# Shaping a minibinder for a squalene/phytoene synthase family protein

A tyrosine sits on one of the target's helices, with phenylalanines and acidic side chains nearby. This patch belongs to a squalene/phytoene synthase family protein from an Alphaproteobacteria bacterium, and a 67-residue minibinder is modelled against it. Every structure and binding outcome here is a computer prediction, not a measurement.

Target: MGGQALSTCGQIVRDHDRDRFLLSMFAPPETREALWALFAYNHELAKTREVVSDSTLGLIRLQWWREAVWCVYENKAQPENAIIDALALAIKAHDLPRELFDTLAYAREFDLENVSPGNLEGLLNYADFTSTPLMKLAVKVTGNDPEMEPVYPVAVNYALAGILRAVPAHAGQGRCYLPEDLMVKHILTREKLFLFERQAGLPGLLAEIAGAQTIGVRPNNIFLKASSVLAGLYFKHLRARKYNIFDPQYALEPPFKALRLTLATKFITF

Starting binder: MSAEEFEREFLAAIRRVRRRFFVGEESASPDKMSEFQRLMDELHEARREFRRTGDPRRLLEAIRRLE

Each step makes one substitution in the binder and compares the result with the best design so far.

## Step 1: R18E

Q: Binder R18, in helix 1, packs against target E109, F110 and E113 and forms salt bridges with both glutamates. Real talk, is R18E bad news for predicted binding?

A: Yes, it suffers badly, and no reliable pose emerges. The target's glutamates probably repel the new negative charge. R18 stays.

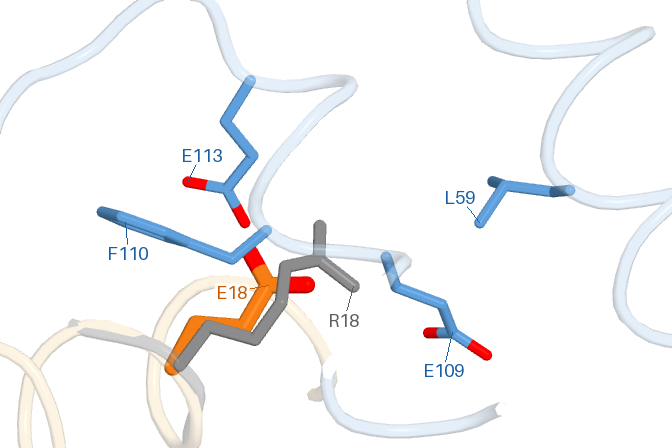
R18E overlaid on the earlier pose near target E109, F110 and E113, with the old side chain gray, the new one orange and target residues blue. The close-ups each come from a single predicted structure, whose polar contacts are dashed; the description keeps to bonds found in a majority of the models.

## Step 2: D41I

Q: Binder D41, in helix 2, rests on target Y106 and hydrogen-bonds to it, close to the like-charged target D102. Say whether D41I raises predicted binding.

A: It doesn't; it lowers it sharply, leaving the binder's placement uncertain. A branched, greasy side chain may suit this polar spot poorly. D41 stays.

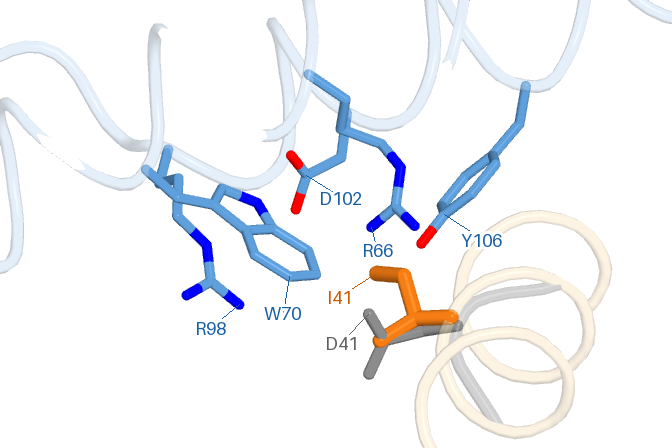
D41I overlaid on the earlier pose near target R98, D102 and Y106.

## Step 3: D41E

Q: D41E lengthens the same acid beside target Y106 and D102. Could you advise whether it weakens or strengthens the modelled grip?

A: Neither; the grip is essentially unchanged. E41 still packs on Y106 near D102, but trades the hydrogen bond for a salt bridge to target R98. These may balance out. D41 stays.

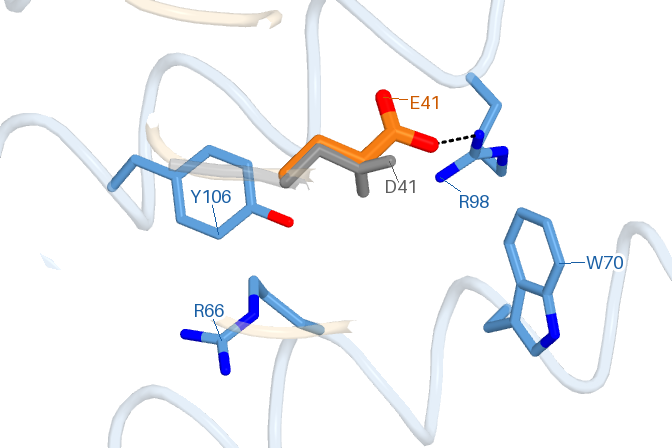
D41E with target R98 and Y106.

## Step 4: M33K

Q: Binder M33, in helix 2, nestles among target T103, D128, F129, T132 and P133. Is M33K bad news for predicted binding?

A: Yes, very. K33 forms a salt bridge with D128, but loses T132 and nears the positive target K136. Binder K32 also loses its salt bridge to target E121. The pocket seems to prefer an uncharged, hydrophobic occupant, so M33 stays.

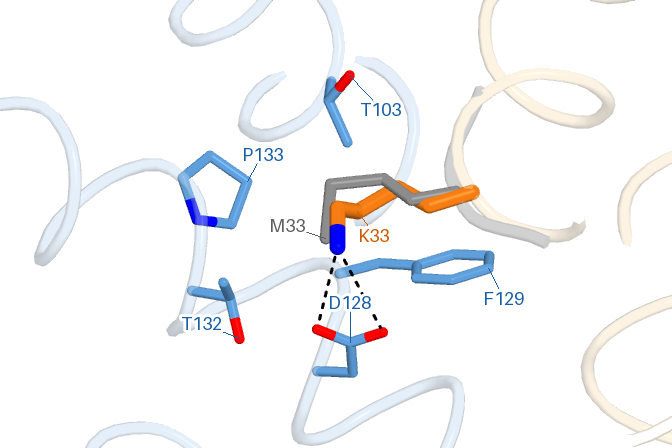
M33K among target T103, D128, F129, T132 and P133.

## Step 5: R48G

Q: Binder R48, in helix 2, leans on target W70 near the like-charged target K76. Say whether R48G raises predicted binding.

A: It doesn't; binding is flat. G48 has no lasting target contact, so the lost packing either matters little or is offset by reduced repulsion. R48 stays.

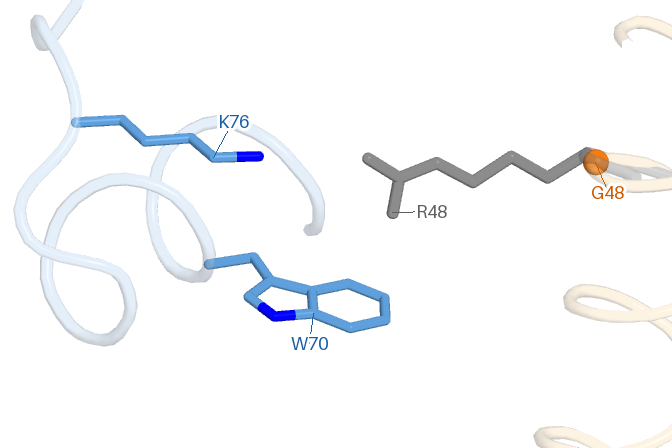
R48G beside target W70 and K76.

## Step 6: F36R

Q: Binder F36, in helix 2, packs against target Y106, A107 and F129. Could you advise whether F36R weakens or strengthens the modelled grip?

A: It weakens it greatly, and no trustworthy pose is found. Burying a charge among these largely nonpolar groups is probably costly. F36 stays.

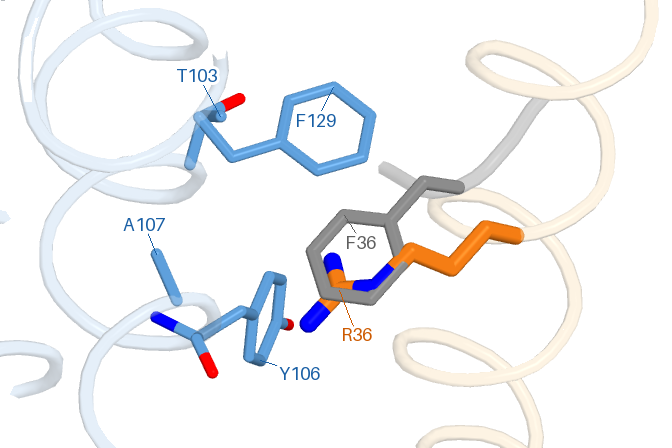
F36R with target T103, Y106, A107 and F129.

## Step 7: R18K

Q: Binder R18 lies against target F110 and pairs with target E109 and E113. Real talk, is R18K bad news for predicted binding?

A: No, good news: binding rises. K18 keeps the packing and the E113 salt bridge, while a hydrogen bond to E109's backbone replaces the other bridge. The slimmer side chain may fit more easily. R18K joins the best design so far.

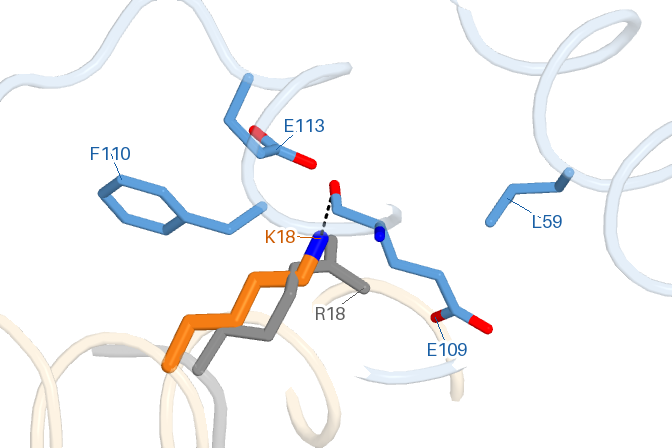
R18K facing target E109, F110 and E113.

## Step 8: H44Y

Q: Binder H44, in helix 2, packs on target R66 and Y106 and hydrogen-bonds to target R66 and E109. Say whether H44Y raises predicted binding.

A: It does. Y44 gives up the hydrogen bond to R66 but keeps the one to E109, and now packs on E109 as well as R66 and Y106. The larger ring likely fills the space better. H44Y is carried forward.

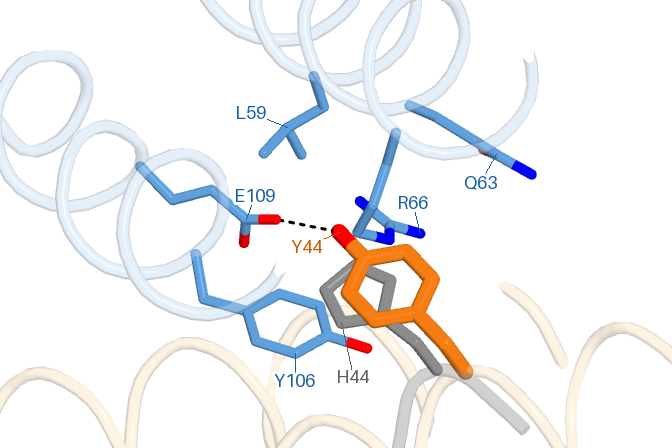
H44Y among target Q63, R66, Y106 and E109.

## Step 9: K32P

Q: Binder K32, in helix 2, forms a salt bridge with target E121 and touches target F129. Could you advise whether K32P weakens or strengthens the modelled grip?

A: Neither, to any real degree. P32 still touches F129, and the salt bridge appears dispensable. Proline is probably tolerated because it sits near the helix's start. K32 stays.

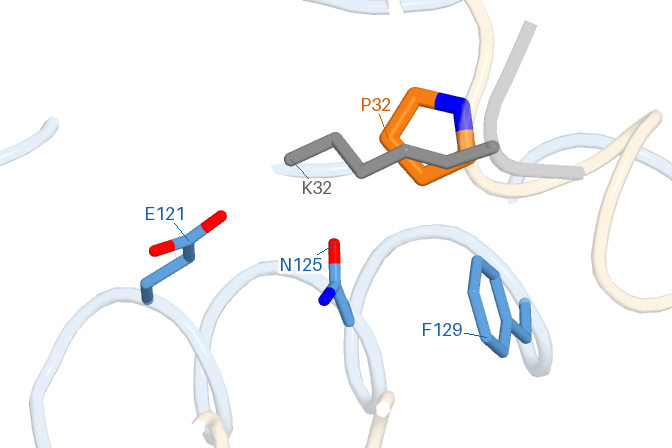
K32P near target E121, N125 and F129.

## Step 10: K32R

Q: K32R keeps a positive charge where the lysine meets target E121 and F129. Is that bad news for predicted binding?

A: No, it's neutral news. R32 touches F129 without bridging to E121. Binder A28 gains a backbone hydrogen bond to E121 and contact with target L124, which may compensate. K32 stays.

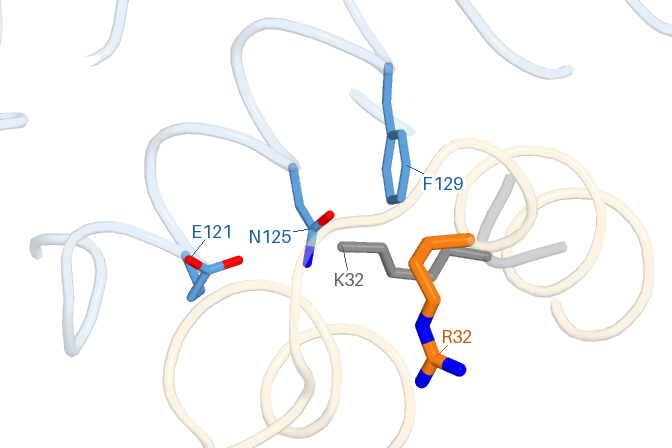
K32R near target E121, N125 and F129.

## Step 11: F36T

Q: F36T puts a small polar side chain where the binder's ring meets target Y106, A107 and F129. Say whether it raises predicted binding.

A: It doesn't; binding falls steeply. T36 reaches only F129. Binder F22 also shifts toward target S116, P117 and Y177, losing target N125, F129 and its backbone hydrogen bond with G118. Together with F36R, this suggests that a large hydrophobic group here steadies the wider interface. F36 stays.

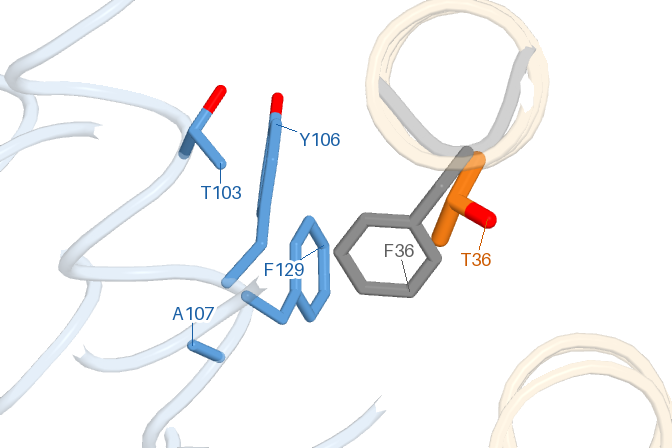
F36T with target T103, Y106, A107 and F129.

## Step 12: Y44F

Q: Binder Y44 packs on target R66, Y106 and E109 and hydrogen-bonds to E109. Could you advise whether Y44F weakens or strengthens the modelled grip?

A: It weakens it. F44 keeps the packing but lacks the hydroxyl, which points to the hydrogen bond with E109 as a real contributor. Y44 stays.

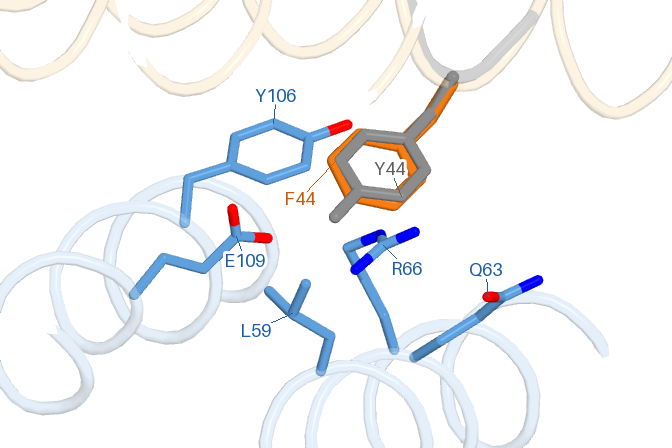
Y44F among target Q63, R66, Y106 and E109.

## Step 13: Y44L

Q: Y44L replaces the ring between target R66, Y106 and E109 with an aliphatic side chain. Real talk, is that bad news for predicted binding?

A: Yes, binding suffers heavily. L44 touches only Y106, and contacts elsewhere rearrange, with binder F22 losing its backbone bond to target G118. The drop exceeds that for Y44F, so the ring's reach probably matters too. Y44 stays.

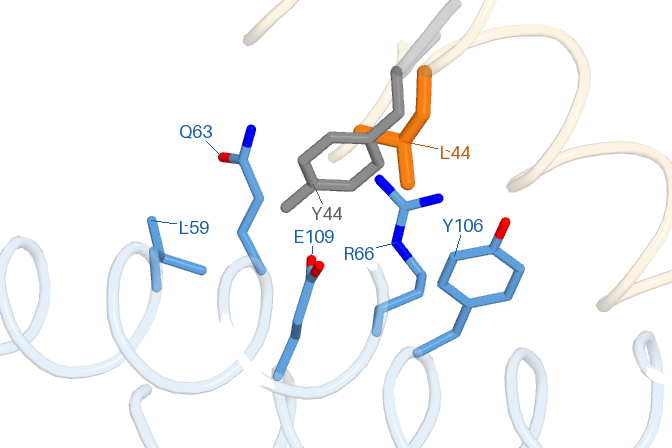
Y44L among target Q63, R66, Y106 and E109.

## Step 14: K32S

Q: K32S shortens the binder side chain that pairs with target E121 and touches target F129. Say whether it raises predicted binding.

A: It doesn't; binding holds about level. S32 keeps only the F129 contact, while binder E26 and A28 gain backbone hydrogen bonds to target N125 and E121, respectively. Again the salt bridge looks optional. K32 stays.

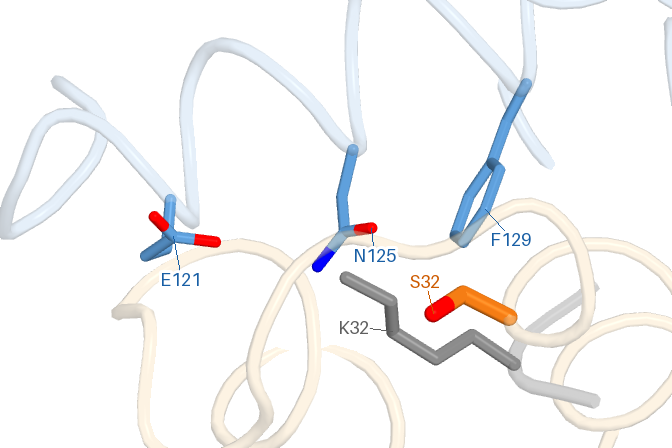
K32S near target E121, N125 and F129.

## Step 15: K18L

Q: In the best design so far, binder K18 packs on target E109 and E113 and forms a salt bridge with E113. Could you advise whether K18L weakens or strengthens the modelled grip?

A: It strengthens it. L18 gives up the salt bridge but packs on target F110 as well as both glutamates. Binder V23 also reaches F110, and binder R15 settles against E113. Nonpolar packing seems to count for more here than a positive charge. K18L is carried forward.

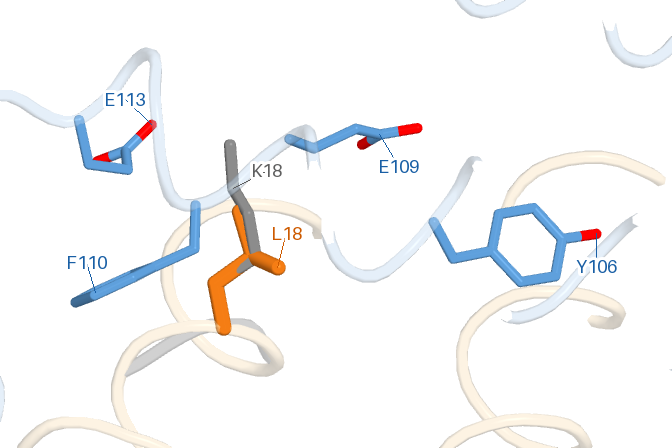
K18L facing target E109, F110 and E113.

## Step 16: E26Y

Q: Binder E26, in the loop between helices 1 and 2, only grazes target E121 and N125. Is E26Y bad news for predicted binding?

A: No, it makes little difference. Y26 is just as loosely engaged, probably leaving its ring little to contribute, though nearby contacts shuffle. E26 stays.

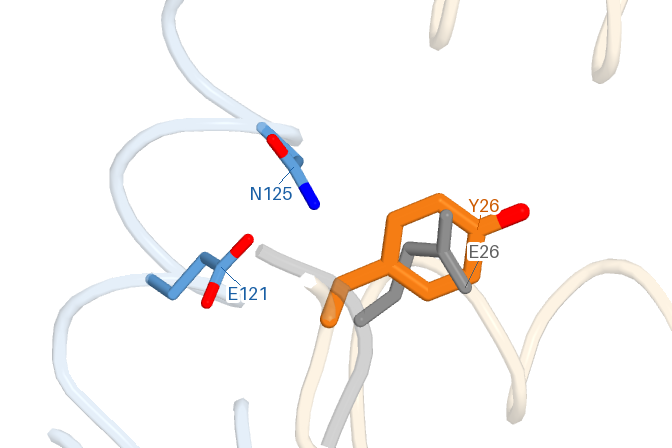
E26Y near target E121 and N125.

## The resulting design

The best design overall comes from step 15 and differs from the start by R18L and H44Y. Its predicted binding is far better than the starting binder's, and its interface is modelled with confidence.

Final binder: MSAEEFEREFLAAIRRVLRRFFVGEESASPDKMSEFQRLMDELYEARREFRRTGDPRRLLEAIRRLE

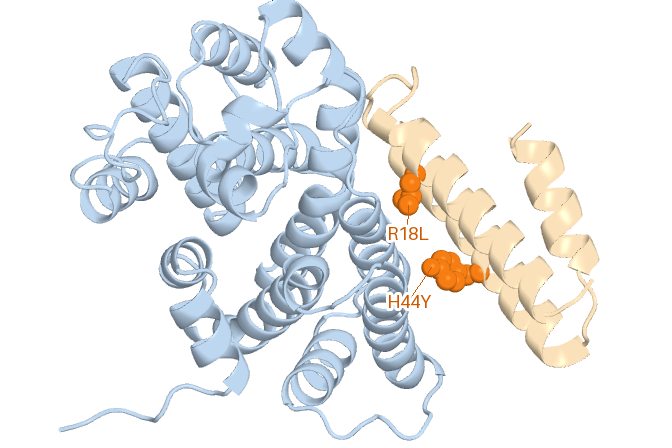
The whole final complex, with the target pale blue, the binder pale orange and the side chains that differ from the start as orange spheres.

## What this target wants

The predictions favor a hydrophobic center, with binder F36 against target Y106, A107 and F129, and binder M33 in the neighboring pocket. Binder F22 packs on target F110, Y126 and F129, though it is never substituted.

At binder position 44 they favor tyrosine, combining a broad ring with a hydrogen bond to target E109. At position 18, leucine against target F110 does best of those tried, while binder R15 and R19 supply salt bridges to target E113. Position 41 accepts either acid, and positions 26, 32 and 48 tolerate the substitutions tried.

The changes predicted to hurt, and so to avoid, are a negative charge at 18, a positive charge at 33 or 36, a small polar residue at 36, isoleucine at 41, and loss of the hydroxyl or ring at 44.